# Designing a minibinder against a Vibrio tail assembly protein

A leucine stands just ahead of two glycines on a strand of the target, a large greasy side chain next to a stretch with no side chains at all. The target is a tail assembly protein from Vibrio, possibly one domain of it, and the binder has 77 residues. Every structure and outcome here is a model's prediction, untested by experiment.

Target: MAFQFSPQDRMITVYHLCELGTLLGGSDMLIEAHTGLPAMSTHIKPPPQQAGKTCRFTGTQWEYVIDYRGKRAYCKDRNGEDYDITALGPLPDTHTLLVPAPMDQWDDTAGTWVVNVALKKQALTETEITWQRQQVAKVEEAINHYQQDRAIPEHYSNLRVTTFTDDQYYQLLQDRKRLVDYVKHPDFPECGRPTLSGWV

Starting binder: SSLLSSEEVLERFKSFSPKKQRAAMKVMRKLGKEFGIKFFFNDGDLPEFLEVLLKPYGKRIIKVFEKAMEYVEEYYN

The two are predicted to dock like this:
């Protein structure tokens, strides 16, 4: 598709290319007699725009190419690297545009993300053990303070640090029992958190 | 006040958000007709396209850019 030189100056529409050969835009330009086109340009009109594609000039013709630039590619192997797409063309088979949830794994048969049940259970287990340890620490601190206060004679009662009643104390003992039993439950961590008294 | 250089125009344009770049280029297209500049542009790669326009049009496209900034700076900060 060679550009034909002219013995006359003329105004023509010139289509400008980036270094990748894709269309930047076009402008009307004066092309002087006996001269060619500017570098990185063509006189050949590009085809109509299509969503999700761009036009790239091969040197002789335009072709549509897949254009995911500005989107993120997610590795189907969760140990692999995600990346921001800066290249034209289809994704490699190792990656997808579909955004995974934190506990997803890729299912090649379904062509989509599915929940990794084992990983989700492991993460929940760690979360619930941490929560239970924190609750036990709070409840045992309150129990210990109540017991220490009870050893303080009445004429030193201003040295006490709690105001729990005997009934509240027994509710704290029940809270501790429920927390200890929680992590031993056959369905832990999926059995649900125990209901506690709320005194701590 | 003197015209910006081509390098100053590109530097300033590159500092704009993508939305502001697109708005500026639209205004430049409309204003450019008064300066004998007729062009169209694709989405994306707008700084590269402006660099291409700066070569053949020189000071005319710089004047158009400066006029366009009067509208774009007031509306798009």
């Amino acid at each position: 598709m060679a550009f034909q030189f002219s013995p006359q100056d003329r105004m023509i529409t010139v289509y400008h290319l980036c270094e990748l050969g894709t269309l930047l835009g076009g402008s009307d330009m004066l092309i002087e007699a006996h001269t060619g086109l500017p570098a990185m340009s063509t006189h050949i009109k590009p085809p109509p725009q299509q969503a999700g594609k761009t036009c790239r000039f091969t040197g002789t013709q335009w072709e549509y190419v897949i254009d995911y630039r500005g989107k993120r590619a997610y590795c189907k192997d969760r140990n692999g690297e995600d990346y921001d797409i800066t290249a034209l063309g289809p994704l490699p088979d190792t990656h997808t545009l579909l955004v995974p949830a934190p506990m997803d794994q890729w299912d090649d048969t379904a062509g989509t993300w599915v929940v990794n049940v084992a990983l989700k259970k492991q993460a929940l287990t760690e979360t619930e053990i941490t929560w239970q340890r924190q609750q036990v620490a709070k409840v045992e601190e309150a129990i210990n303070h109540y017991q220490q206060d009870r050893a303080i004679p009445e004429h030193y009662s201003n040295l006490r640090v709690t105001t729990f009643t005997d009934d509240q104390y027994y509710q704290l003992l029940q809270d501790r029992k429920r927390l200890v039993d929680y992590v031993k439950h056959p369905d832990f961590p999926e059995c649900g958190r125990p209901t506690l008294s709320g005194w701590v | 006040s003197s015209l910006l250089s081509s390098e100053e125009v590109l530097e300033r344009f590159k500092s704009f958000s993508p939305k502001k770049q697109r708005a500026a280029m639209k205004v430049m297209r409309k204003l450019g007709k008064e300066f004998g500049i007729k062009f169209f542009f694709n989405d994306g790669d707008l700084p590269e396209f402006l660099e291409v326009l700066l070569k053949p049009y020189g000071k005319r496209i710089i004047k158009v850019f400066e006029k366009a900034m009067e509208y774009v700076e007031e509306y798009y900060n």

The binder's strand and flanking loops, from Lys38 to Asn42, pair with the target's backbone at Asp28, Gly26 and Leu24, while the binder's helix 3 lies alongside. Each round edits the parent sequence, the best design so far, and is compared with it. Edits always refer to binder residues.

## Helix 3 and the binder's strand

What does L53D do to a helix 3 position where leucine only grazes the target's Ser27? Predicted affinity falls sharply, and the model cannot place the binder reliably. So light a contact hardly explains this. Leu53 may help pack the binder itself, where a charge would be costly.

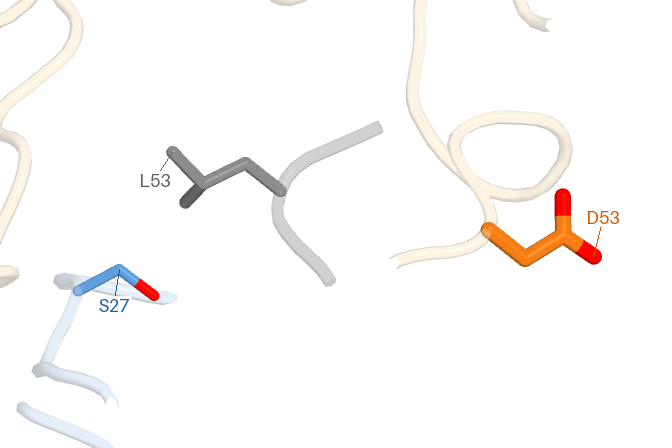
L53D overlaid on the parent's pose near target Ser27, with the old side chain gray, the new one orange and target residues blue. Here and below, any dashes link polar atoms that lie close in one sampled model; the text follows the consensus of the predictions, so the two can differ.

How does D45S+F49D+L53M fare, when Phe49 rests on the target's Leu24 and Gly25, and Asp45 and Leu53 just brush its Leu24 and Ser27? It ranks far worse, with no dependable binding mode. Putting a charge against a greasy patch is a likely cause, though the edits cannot be separated.

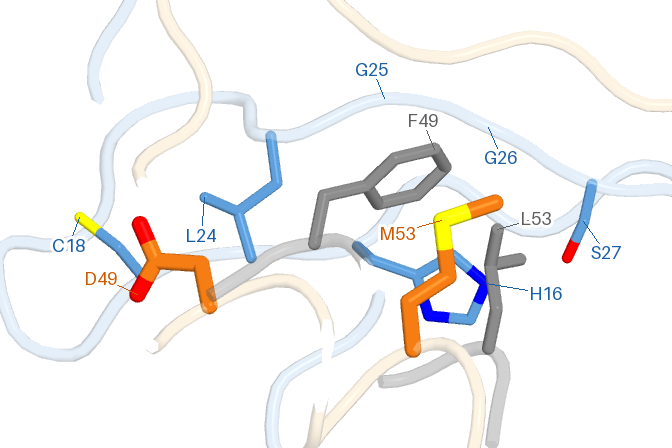
F49D and L53M overlaid on the parent's pose, with target His16, Cys18 and Leu24 to Ser27.

What about F39M+L53F, which changes the strand residue lying against the target's Ser27 and the leucine that skims it? Computed binding goes down steeply and the pose becomes uncertain. Both replacements are hydrophobic, so shape may matter at one or both positions.

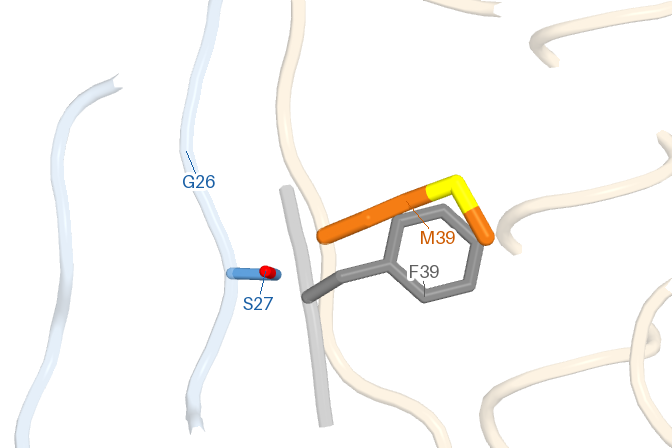
F39M beside target Gly26 and Ser27.

Tyr57 hydrogen-bonds to the backbone of the target's Asp28, so what follows from Y57H? The ranking is essentially unchanged, and the parent stays. His57 only brushes the target's Ser27, Asp28 and Met29, suggesting that the hydrogen bond is dispensable.

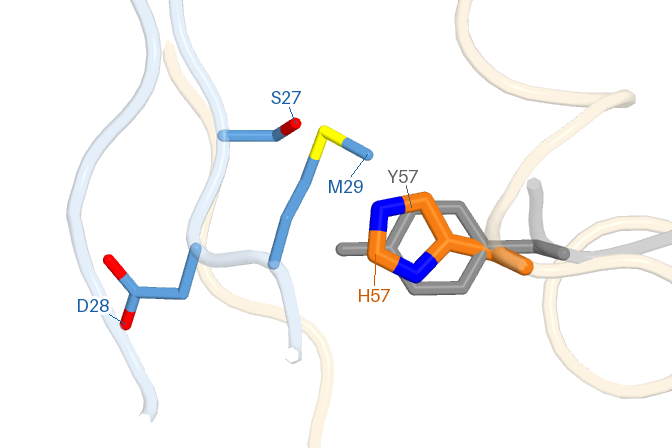
Y57H with target Ser27, Asp28 and Met29.

What happens with F39L alone, replacing the ring that meets the target's Ser27? The modelled interaction gets much weaker, and no clear pose emerges. A flat ring probably fits this spot in a way that branched leucine cannot.

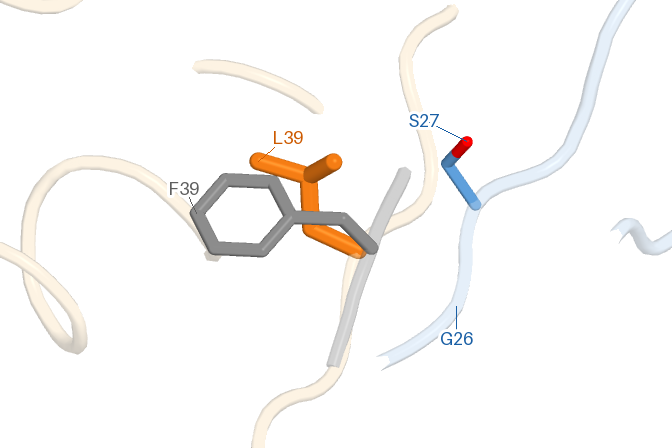
F39L next to target Gly26 and Ser27.

How does helix 3 respond to L53P, at the leucine that lightly touches the target's Ser27? The edit is expected to hurt badly, leaving the binder's placement unresolved. Proline disrupts helices and, like aspartate, would remove whatever packing the leucine supplies.

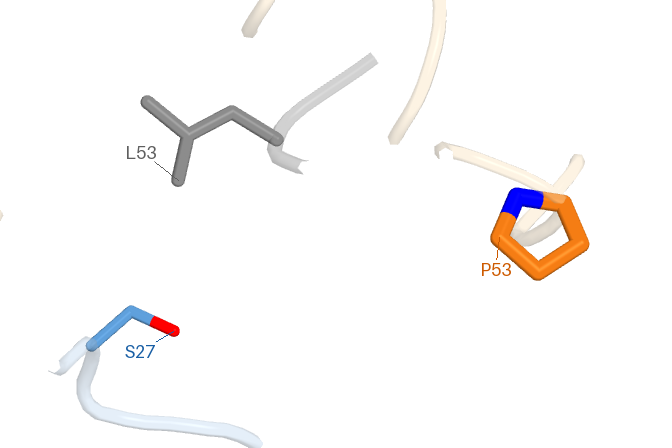
L53P overlaid on the parent's pose near target Ser27.

## Around the target's Leu24 and glycines

Binder Asn42 hydrogen-bonds to the target's Gln49 and the backbones of Leu23 and Leu24, binder Phe49 covers Leu24 and Gly25, and binder Tyr57 bonds to Asp28. What does N42K+F49Y+Y57K make of this? It ranks far worse and lacks a trustworthy pose. The lysines or the added hydroxyl could each be responsible.

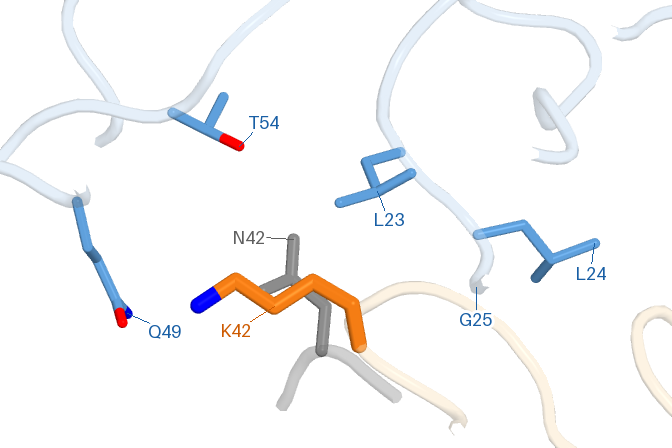
N42K with target Leu23, Leu24, Gly25, Gln49 and Thr54.

And F49Y by itself, adding just a hydroxyl to the ring over the target's Leu24 and Gly25? Predicted affinity falls, and the pose is again doubtful. The spot seems to suit a wholly nonpolar ring, perhaps because it offers a polar group no partner.

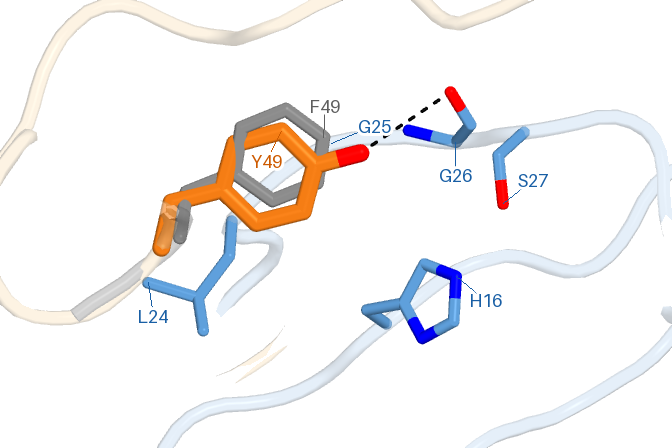
F49Y with target His16 and Leu24 to Ser27.

Where does F40L+E48V lead, given that Phe40 lies on the target's Tyr15, Gly25 and Gly26, with a backbone bond to Gly26, while Glu48 leans on its Cys18 and Leu24? Computed binding goes far down, without a settled pose. Lost ring packing could contribute, as could valine's poor fit to helices.

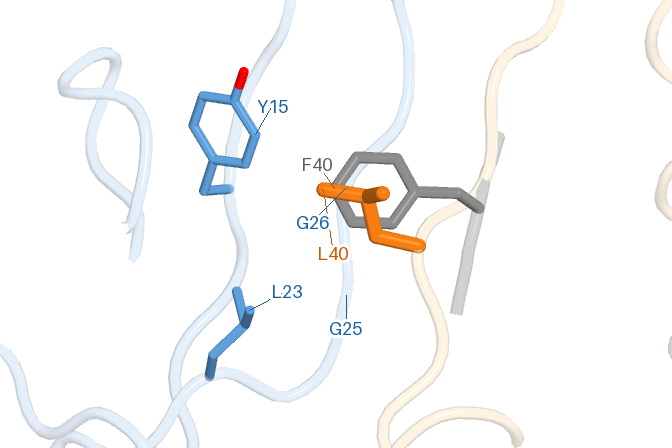
F40L with target Tyr15, Leu23, Gly25 and Gly26.

What comes of F40M+F49Y, altering the rings that meet the target's Tyr15, Leu24 and glycines? The modelled interaction gets much weaker, and the binder finds no convincing position. F49Y is already unfavorable alone. Methionine may add to that, but it is never tried by itself.

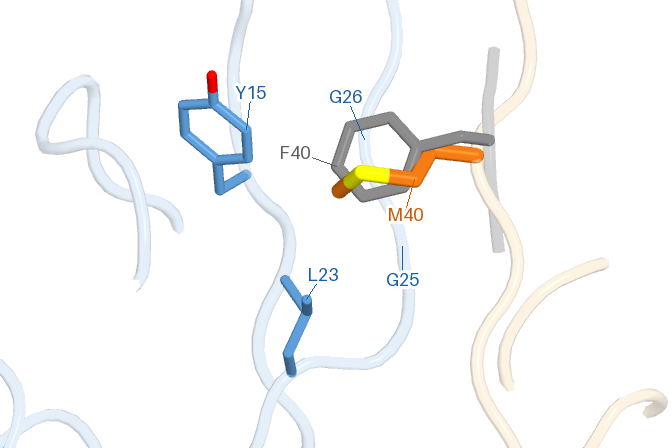
F40M with target Tyr15, Leu23, Gly25 and Gly26.

## The binder's strand, the following loop and nearby helix positions

Phe41 makes only glancing contact with the target's Leu24 and Gly25, so how does F41P turn out? It ranks better and joins the parent sequence. Pro41 touches the same residues just as lightly, but the binder's Asn42 now also packs against the target's Leu23. Proline may hold the end of the strand in a shape that suits pairing.

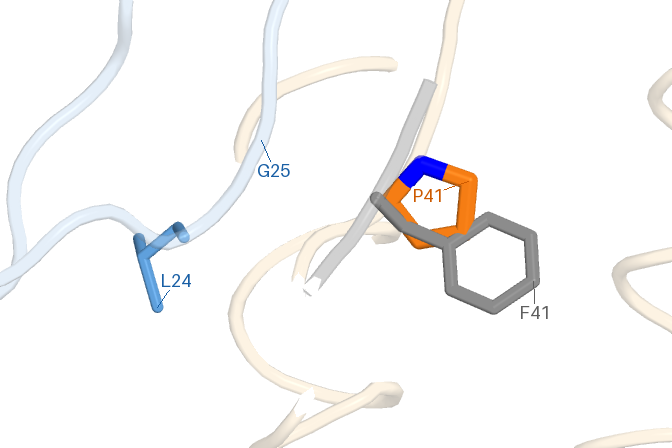
F41P beside target Leu24 and Gly25.

What is the effect of F39Y+F49L, on the rings facing the target's Ser27 and its Leu24 and Gly25, respectively? The pair is expected to hurt greatly, and the pose is unreliable. Neither edit is isolated, but the result agrees with a preference for phenylalanine at both positions.

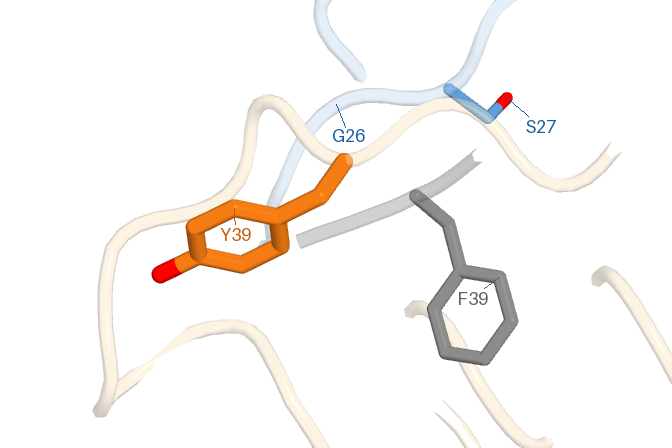
F39Y overlaid on the parent's pose, with target Gly26 and Ser27.

How does N42A+Y57F perform, removing side chains that hydrogen-bond to the target's Leu23 and Gln49 (Asn42) and Asp28 (Tyr57)? Predicted affinity rises, and both edits are carried forward. Ala42 keeps the backbone bond to the target's Leu24 and nestles against Leu23 and Leu24, while Phe57 settles on Ser27. Nonpolar packing may repay the lost bonds, though either edit could account for the gain.

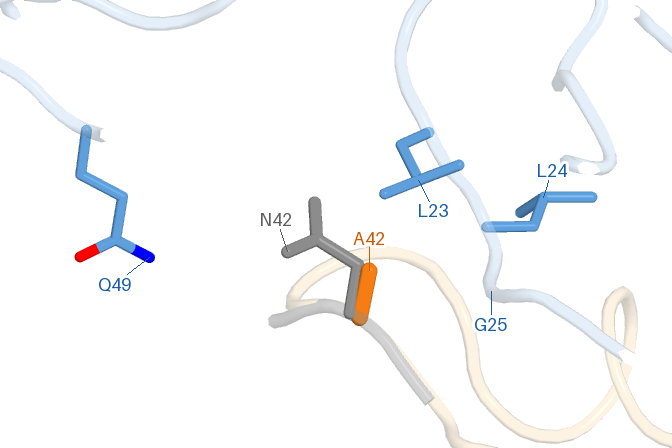
N42A with target Leu23, Leu24, Gly25 and Gln49.

What does D45P change in the loop, where aspartate grazes the target's Leu24? Computed binding holds about level, so the edit is set aside. Pro45 sits more fully against that leucine, but the added contact apparently counts for little.

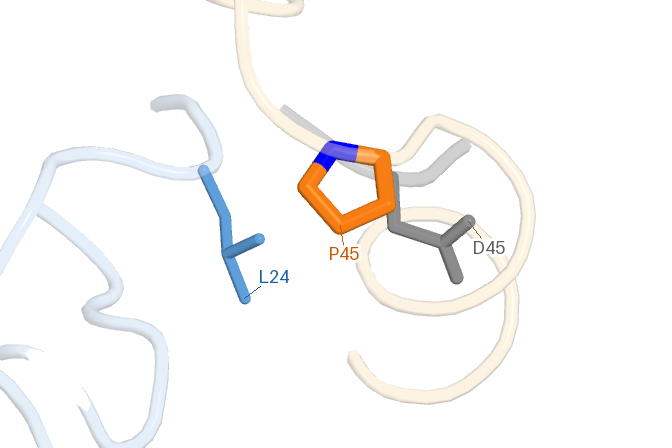
D45P next to target Leu24.

Binder Asp43 skims the target's Leu23 and Gln49, binder Asp45 skims Leu24, and binder Pro56 rests on Met29. What happens with D43P+D45P+P56H? The modelled interaction gets stronger, and all three enter the parent sequence. Pro43 packs against the target's Gln49 and its backbone hydrogen-bonds to Arg69, which Pro45 just touches. His56 reaches the target's Pro38 as well as Met29. A stiffer loop and a wider footprint are plausible reasons. Since D45P alone changes little, the gain probably needs at least one of the other edits.

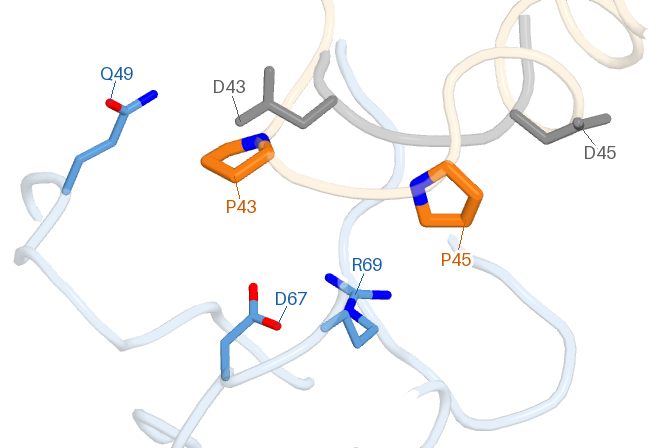
D43P and D45P with target Gln49, Asp67 and Arg69.

What about F16M+F40E, when Phe16 has no lasting target contact and Phe40 now lies on the target's Tyr15 and Gly26? It ranks about the same, and neither edit is kept. Met16 makes no regular contact either, while Glu40 loses the packing but keeps the backbone bond to Gly26. In this parent the ring seems dispensable, so the earlier losses involving position 40 may reflect the accompanying edits or the different parent.

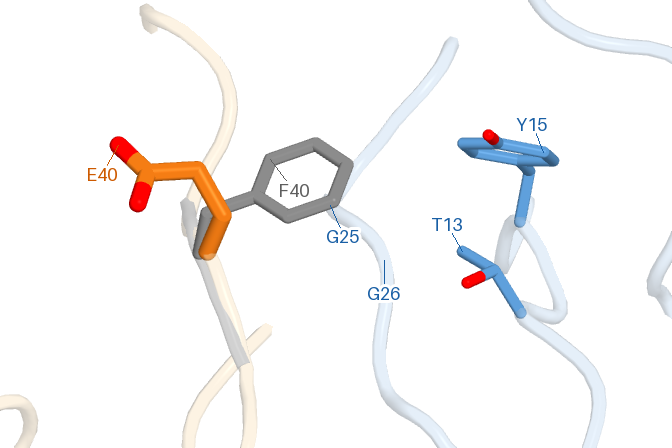
F40E with target Thr13, Tyr15, Gly25 and Gly26.

## The whole interface

The best design carries F41P+N42A+D43P+D45P+P56H+Y57F. It ranks far better than the start, and its interface is predicted with confidence.

Final binder: SSLLSSEEVLERFKSFSPKKQRAAMKVMRKLGKEFGIKFFPAPGPLPEFLEVLLKHFGKRIIKVFEKAMEYVEEYYN

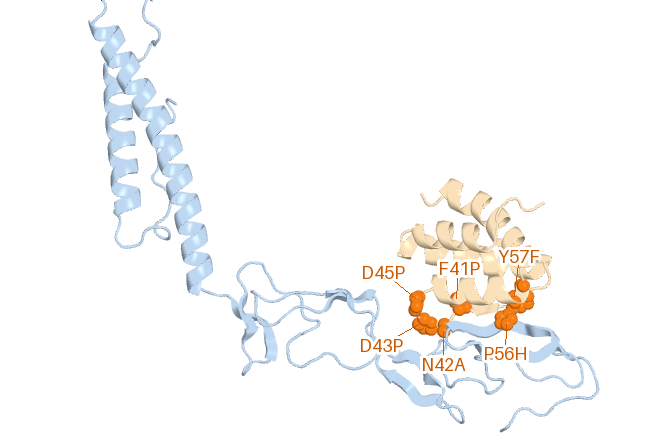
The final complex, with the target pale blue, the binder pale orange and side chains that differ from the start as orange spheres.

The predictions favor a binder that pairs its backbone with the target's strand, through positions 38, 40 and 42 to Asp28, Gly26 and Leu24. They favor phenylalanine at binder position 39, against the target's Ser27, and at 49, over its Leu24 and Gly25. Leu53 is best retained despite its slight contact. The binder's Glu48 and Val52 rest on the target's Leu24 and His16, though neither is tested alone.

Around this core, the predictions favor proline at binder position 41. As groups, they also favor small Ala42 with nonpolar Phe57, and prolines at 43 and 45 with His56, which together extend the contact to the target's Arg69 and Pro38. The side-chain hydrogen bonds at 42 and 57 appear optional, as does the ring at 40 in the final design. The changes to avoid are an aliphatic replacement at 39, a polar group at 49, and a charge or proline at 53.